Interviewer: The target is a metal-sensing transcriptional repressor from Loigolactobacillus: MTNEQLLNRLKRAEGQLRGIQNMVLTQRTPQDVLIQLTAVRSTIDKTMRLILAANVQAALTKTELSPETQKQVATALALIEKIH

The starting nanobody, numbered sequentially along the chain, is: QVQLVESGGGLVQAGASLRLSCAASGSSLSAVNVDFGWYRQAPGKQRELVAAINWGFGSTNYADSVKGRFTISRDRAKNMVYLQMNSLKPEDTAVYYCNFEVVTPGYDEESWGQGTQVTVSS

Predicted structure:
């Protein structure tokens, strides 16, 4: 994941949090606030999985691996990014 | 799957306005935690977030460079997302992309439109 992709995900989370602040200020129901908080949590969780996958990939580029092993690792990282 | 089609781009002079439209279709639009965004990419630059809107609650976020000039909105009945761009500057010249994302426990989906060119001449 590039720094620009990470920043875009953080901006989405920031926008969601600002939306929640406005919902609280305008006295929206606790149920609506909780739904939006769940969305923020999922956005952060996805971001964390993408950071972890990128760190694993970076560590592996410092290691000489066979093309077969590199492909297996790339496949596993793609699955980890989609688990949620 | 959600499919996205942008329209409304064009060539305009600085100070003009444009309204971009994004038509969305697909079953994922009924999901609880749906966000739409407008991104732009100028030649030689990275794609950047311009504005985002939560589909359900209408909460919005903007890049600092467009605050006060651009407004994102949605029409849930027509499955449309809009970007009203006022006081356009040459620096706003880019391909504008509509983006859709759902990130929920057990389900994750992202879609991009084909893009629409906006060119602002000085």
């Amino acid at each position: 994941m590039t720094n620009e992709q990470l920043l875009n995900r953080l901006k989405r989370a920031e926008g969601q949090l600002r939306g929640i602040q406005n919902m609280v200020l305008t006295q929206r129901t606790p149920q609506d606030v909780l739904i939006q908080l769940t969305a923020v949590r999922s956005t952060i969780d996805k971001t964390m999985r993408l950071i972890l996958a990128a760190n694993v990939q970076a560590a592996l580029t410092k290691t000489e691996l066979s093309p077969e092993t590199q492909k297996q690792v790339a496949t596993a990282l793609a699955l980890i990014e989609k688990i949620h | 799957q959600v499919q996205l089609v942008e329209s409304g781009g064009g060539l305009v002079q600085a100070g003009a306005s444009l309204r971009l439209s994004c038509a969305a279709s697909g079953s994922s639009l009924s999901a609880v935690n749906v966000d739409f965004g407008w991104y732009r990419q100028a030649p030689g630059k990275q794609r950047e977030l311009v504005a985002a809107i939560n589909w359900g609650f209408g909460s919005t976020n903007y890049a600092d460079s467009v605050k006060g000039r651009f407004t994102i909105s949605r029409d849930r009945a027509k499955n449309m997302v809009y970007l009203q761009m006022n006081s356009l500057k040459p620096e706003d010249t880019a391909v504008y992309y509509c983006n859709f994302e759902v990130v929920t426990p057990g389900y994750d989906e992202e879609s991009w439109g084909q893009g629409t060119q906006v060119t602002v001449s000085s």

Designer: Every structure and outcome here is a model's prediction rather than a measurement.

Interviewer: The first candidate is D108Q, in the binder's CDR3. The starting design has no reliable pose, so D108 has no known partners. Gain, loss or wash?

Designer: A predicted loss. There is still no trustworthy pose, so contacts can't explain it. The start remains the running best.

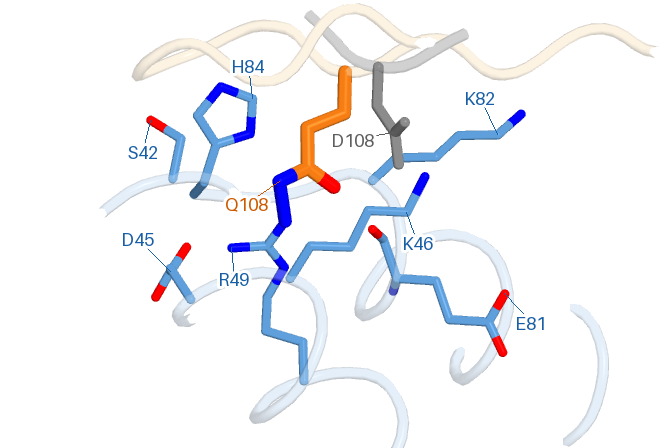
D108Q near target K46, R49 and K82, with the old side chain gray, the new one orange and target residues blue. These views use one predicted model apiece and draw its polar contacts as dashes; the text counts only contacts that most of the models share.

Interviewer: D108L swaps the same acid for a hydrophobic side chain. Should I worry?

Designer: Yes, binding is predicted to worsen, again without a settled pose. Both replacements remove a negative charge, which may be what matters. D108 stays.

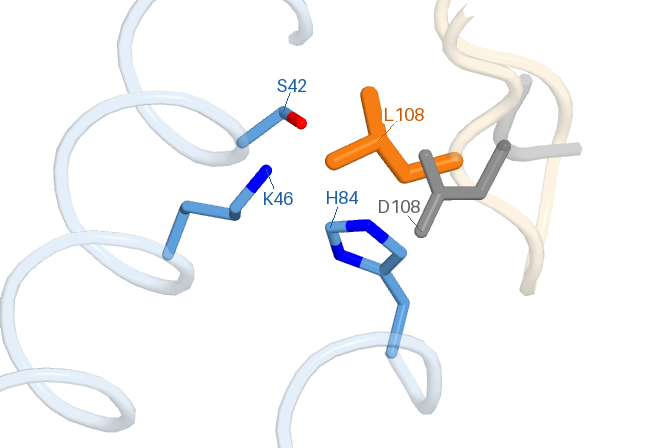
D108L with target S42, K46 and H84.

Interviewer: E101D+Y107V alters CDR3 at two positions, neither with established contacts. Is this a worse binder than the running best?

Designer: No, it is predicted to bind better, and it becomes the running best. A credible pose emerges: binder D101 forms salt bridges with target R9 and R12 and a backbone hydrogen bond with R12, while binder V107 grazes target H84. The shorter acid may suit those arginines, but the changes arrive together, so neither can take the credit.

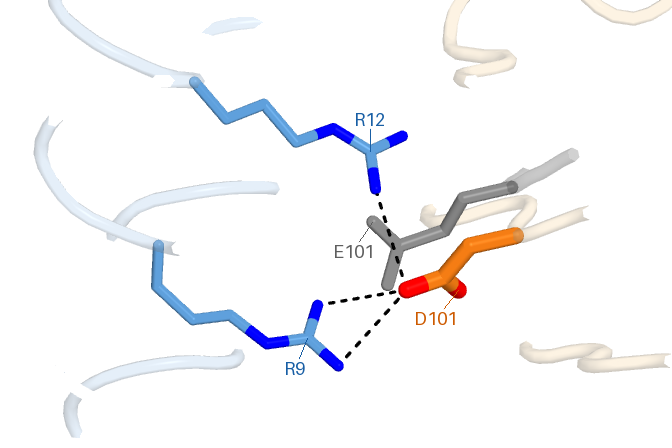
E101D with target R9 and R12.

Interviewer: Binder F57, in CDR2, rests against target Q16, G19, I20, M23 and Q36. Would F57Y loosen the grip?

Designer: Yes, the predicted grip loosens greatly, and the pose becomes uncertain. Tyrosine adds only a hydroxyl, so this partly hydrophobic patch may have little room for a polar tip. F57 stays.

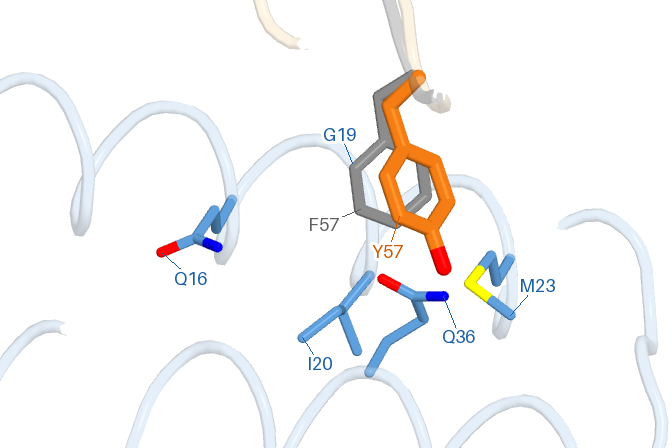
F57Y with target Q16, G19, I20, M23 and Q36.

Interviewer: Binder P105, in CDR3, only brushes target S42 and H84. Does binding go down after P105Q?

Designer: Yes, it falls sharply in the prediction, with no dependable pose, so P105 stays. Such light contacts hardly explain that. Proline restricts the backbone and may hold the loop in shape.

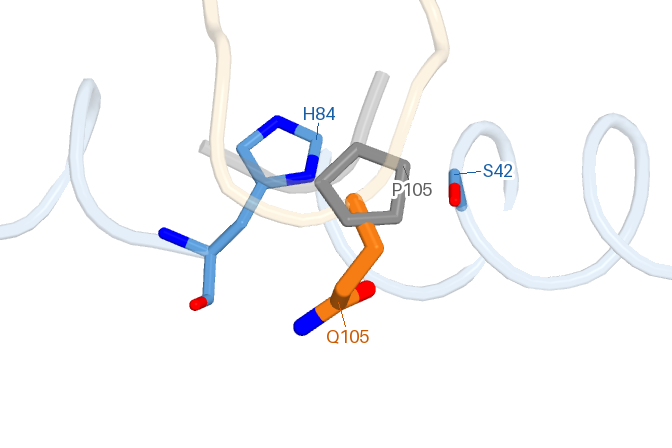
P105Q with target S42 and H84.

Interviewer: F57G+V107F removes the binder's ring from the patch around target I20 and adds one where V107 grazes target H84. What's the likely effect?

Designer: Likely a large loss, and neither change is kept. The model can no longer place the binder reliably. Losing the F57 packing is a plausible cause, though the bulkier F107 could contribute.

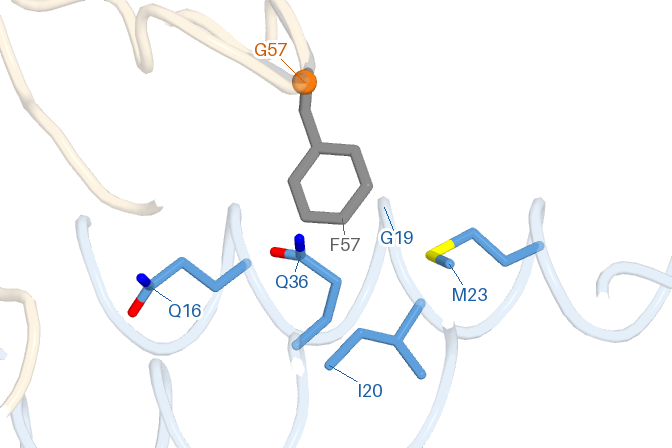
F57G with target Q16, G19, I20, M23 and Q36.

Interviewer: Binder T104, in CDR3, lightly touches target S42 and H84. Is T104G a gain, a loss or a wash?

Designer: A predicted gain, giving a new running best. G104 keeps those light touches, and the difference appears further along the loop. Binder G106 and V107 gain backbone hydrogen bonds with target H84, and binder D108 gains a salt bridge with target K82. Glycine probably allows a bend that brings this stretch against the target's C-terminal end.

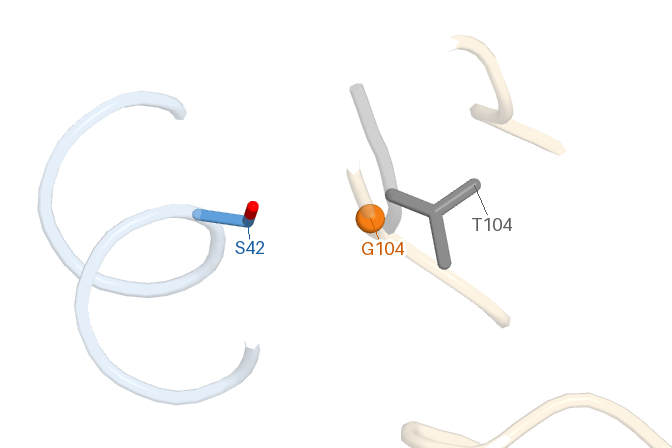
T104G with target S42.

Interviewer: Binder G106 now has that backbone hydrogen bond with target H84. Could G106R wreck binding?

Designer: Yes, binding is predicted to worsen greatly, and no convincing pose remains. A long, positive side chain may crowd the loop or be repelled by the target's nearby basic residues. G106 stays.

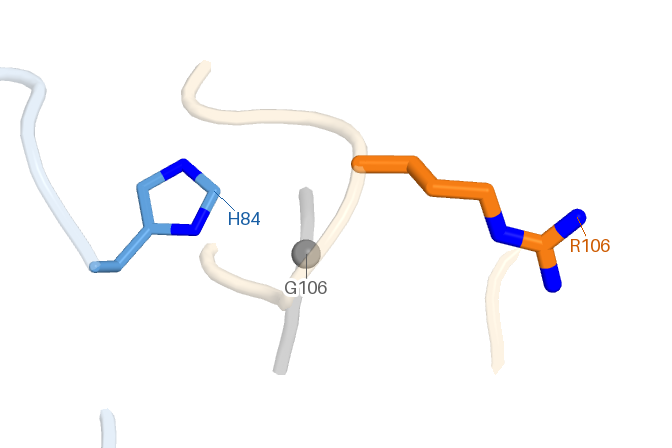
G106R with target H84.

Interviewer: F57Q puts an amide where the binder's ring lies on target Q16, G19, I20, M23 and Q36. Is it worse than the running best?

Designer: Yes, it is predicted to bind far worse, with its placement in doubt. Glutamine presumably can't replace a flat, nonpolar face over target G19 and I20. F57 stays.

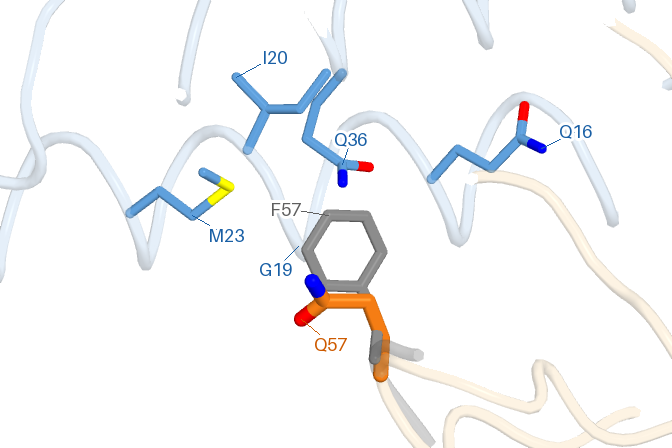
F57Q with target Q16, G19, I20, M23 and Q36.

Interviewer: Binder N54, in CDR2, makes only glancing contact with target Q16. Would N54S cost any grip?

Designer: Yes, the modelled grip weakens a great deal and the pose is no longer reliable, so N54 stays. That slight contact doesn't account for so large a drop, though serine may be too short to fill the space beside target Q16.

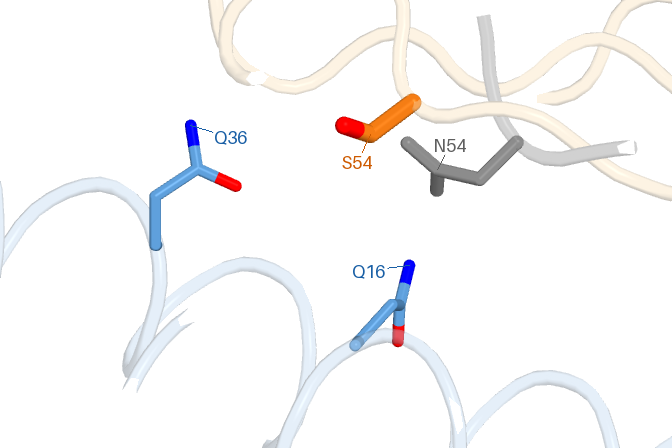
N54S with target Q16 and Q36.

Interviewer: Binder D35, in CDR1, lies against target R12 and forms a salt bridge with it, while binder G104 skims target S42 and H84. Does binding drop with D35E+G104D?

Designer: Yes, predicted binding drops steeply, leaving no clear pose. The longer acid might misalign the salt bridge, or aspartate at 104 might hinder the loop's bend. This pair can't separate the two, and neither is kept.

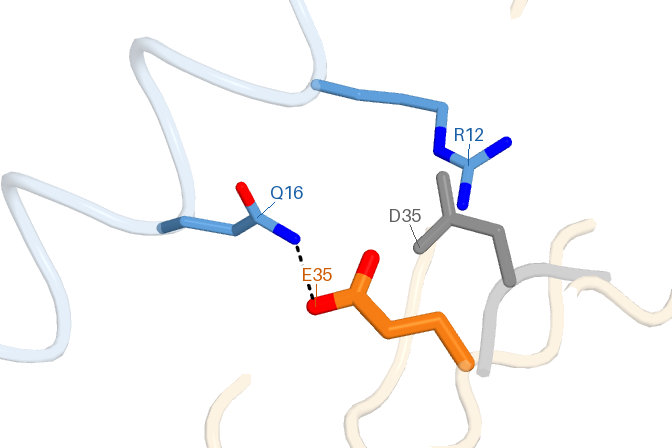
D35E with target R12 and Q16.

Interviewer: Binder V103, in CDR3, nestles against target S42 and K46. What should I expect from V103D?

Designer: Likely a large loss, so V103 stays. D103 does form salt bridges with target R9 and R12, lies against S42 and T43, and hydrogen-bonds to T43. But binder N33 loses its hydrogen bonds to target R12 and the A39 backbone, and binder F57 comes off target I20. The new acid seems to compete for R12 and disturb its neighbors, so added salt bridges need not mean a better interface.

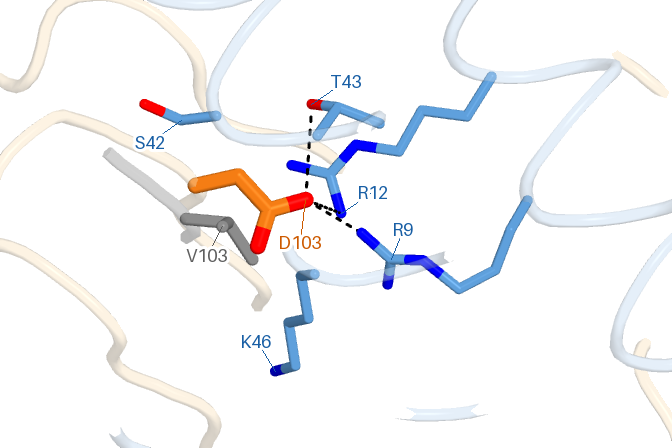
V103D with target R9, R12, S42, T43 and K46.

Interviewer: G104S adds a small side chain where the binder skims target S42 and H84. Gain, loss or wash?

Designer: A large predicted loss, and G104 stays. S104 just reaches target S42, and the pose shifts. Binder D35, Q46 and R47 pick up contacts with target Q16, E4 and N8 respectively, but binder N33 loses its hydrogen bonds to target R12 and Q16. Glycine's backbone freedom probably helps here, although size alone can't explain the shift, since the larger threonine supported the earlier pose.

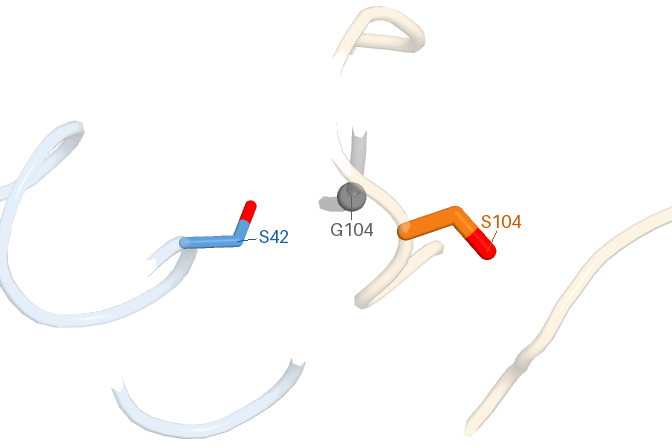
G104S with target S42.

Interviewer: D35L+S59D replaces the binder's acid that pairs with target R12, and the CDR2 serine that sits against target G15. Should that concern me?

Designer: Yes, binding is predicted to be much weaker, with no credible pose. Leucine can't form the salt bridge, and aspartate would press a charge against the target's helix at G15. Either could be responsible, and both are dropped.

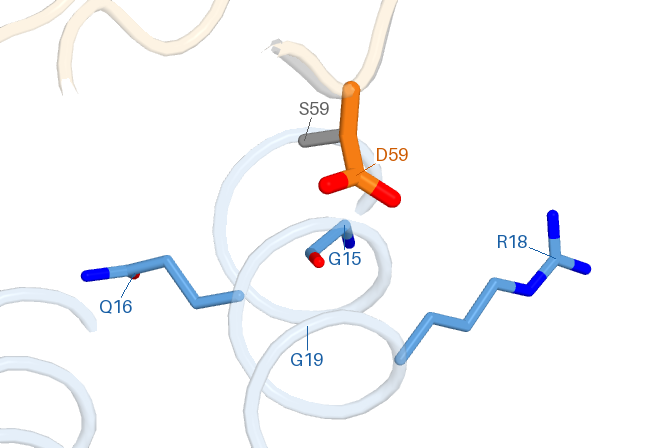
S59D with target G15, Q16, R18 and G19.

Interviewer: F57K offers lysine in place of the binder's ring on target Q16, G19, I20, M23 and Q36. Is it a worse binder than the running best?

Designer: Yes, far worse by prediction, and the pose is unresolved. Lysine brings a charge to a patch that seems to prefer a nonpolar ring, consistent with the tyrosine and glutamine results. F57 stays.

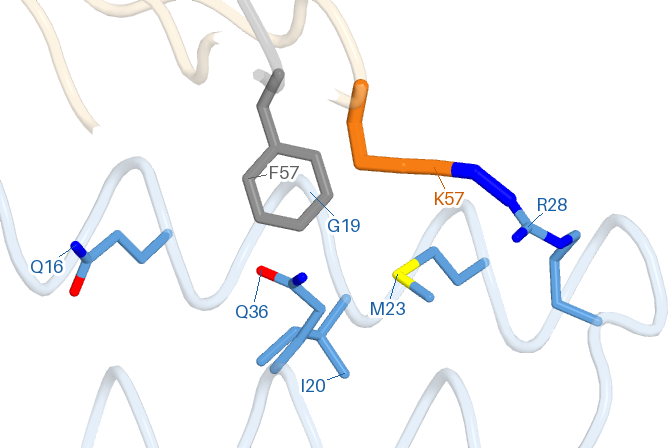
F57K with target Q16, G19, I20, M23, R28 and Q36.

Interviewer: Binder G106 hydrogen-bonds to target H84 through the backbone. Would G106N loosen the grip?

Designer: No, the predicted grip stays about the same, and the running best is unchanged. N106 only brushes target H84, so that hydrogen bond may be dispensable. The position apparently accepts a modest, neutral side chain, though not arginine.

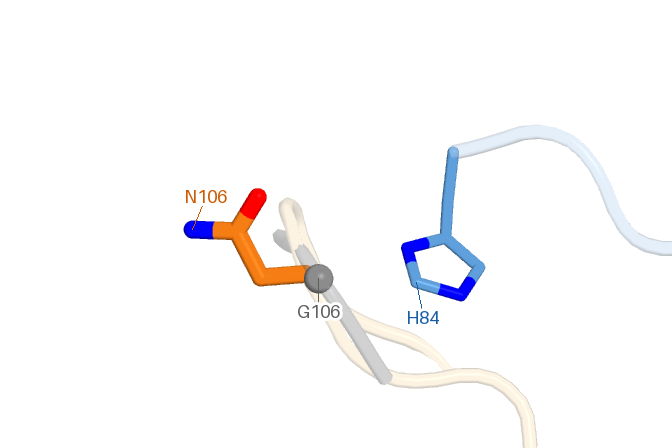
G106N with target H84.

Interviewer: N54H puts a ring where the binder's asparagine grazes target Q16. Does binding go down?

Designer: No, predicted binding rises greatly, and this becomes the running best. H54 sits snugly against target Q16. Its flat ring probably fills space that asparagine only partly occupies, which also fits the loss with the smaller serine.

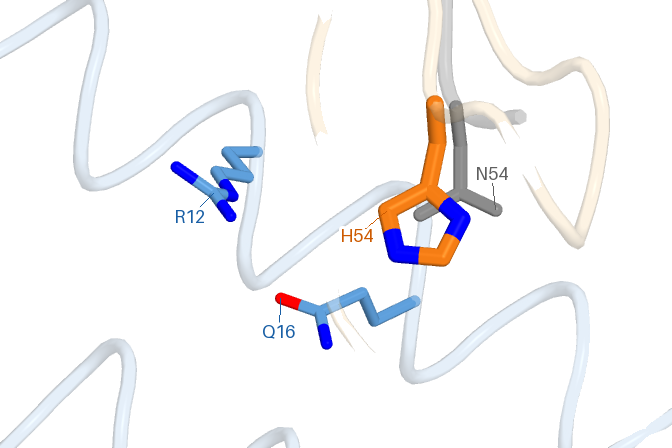
N54H with target R12 and Q16.

Interviewer: Which design comes out best overall?

Designer: The one carrying N54H+E101D+T104G+Y107V. It is predicted to bind far better than the start, and the model is confident of its interface. Its sequence is: QVQLVESGGGLVQAGASLRLSCAASGSSLSAVNVDFGWYRQAPGKQRELVAAIHWGFGSTNYADSVKGRFTISRDRAKNMVYLQMNSLKPEDTAVYYCNFDVVGPGVDEESWGQGTQVTVSS

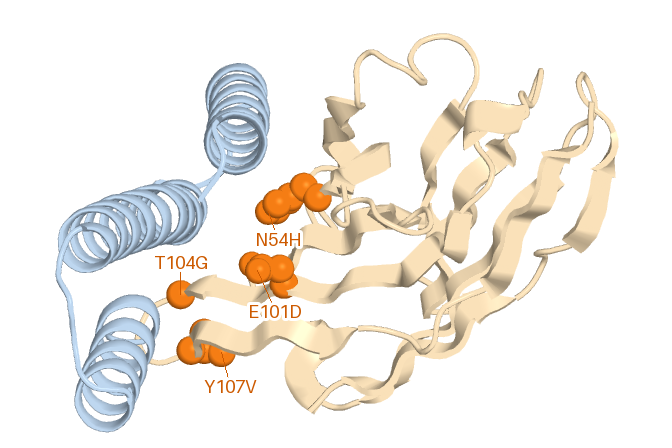
The whole final complex, with the target pale blue, the binder pale orange and the side chains that differ from the start as orange spheres.

Interviewer: What does this target want from a binder?

Designer: The predictions favor short acids facing its basic residues. Binder D35 and D101 both pair with target R12, and D101 also reaches R9. Binder N33 supports that center with hydrogen bonds to target R12, Q16, T43 and the A39 backbone. Further along, binder D108 forms salt bridges with target K46, R49 and K82.

They also favor close-fitting rings in CDR2: phenylalanine at binder position 57, over target G19, I20 and M23, and histidine at 54, against target Q16. In CDR3, they favor valine at 103, against target S42 and K46, then a flexible glycine at 104 and proline at 105, which rests on target T38. That stretch seems to position the backbone of binder 106 and 107 at target H84, with glycine or asparagine acceptable at 106.

The things to avoid in the binder, by these predictions, are polar or charged replacements at 57, a smaller side chain at 54, an extra acid at 103, serine at 104, glutamine at 105, arginine at 106 and removal of the acid at 108.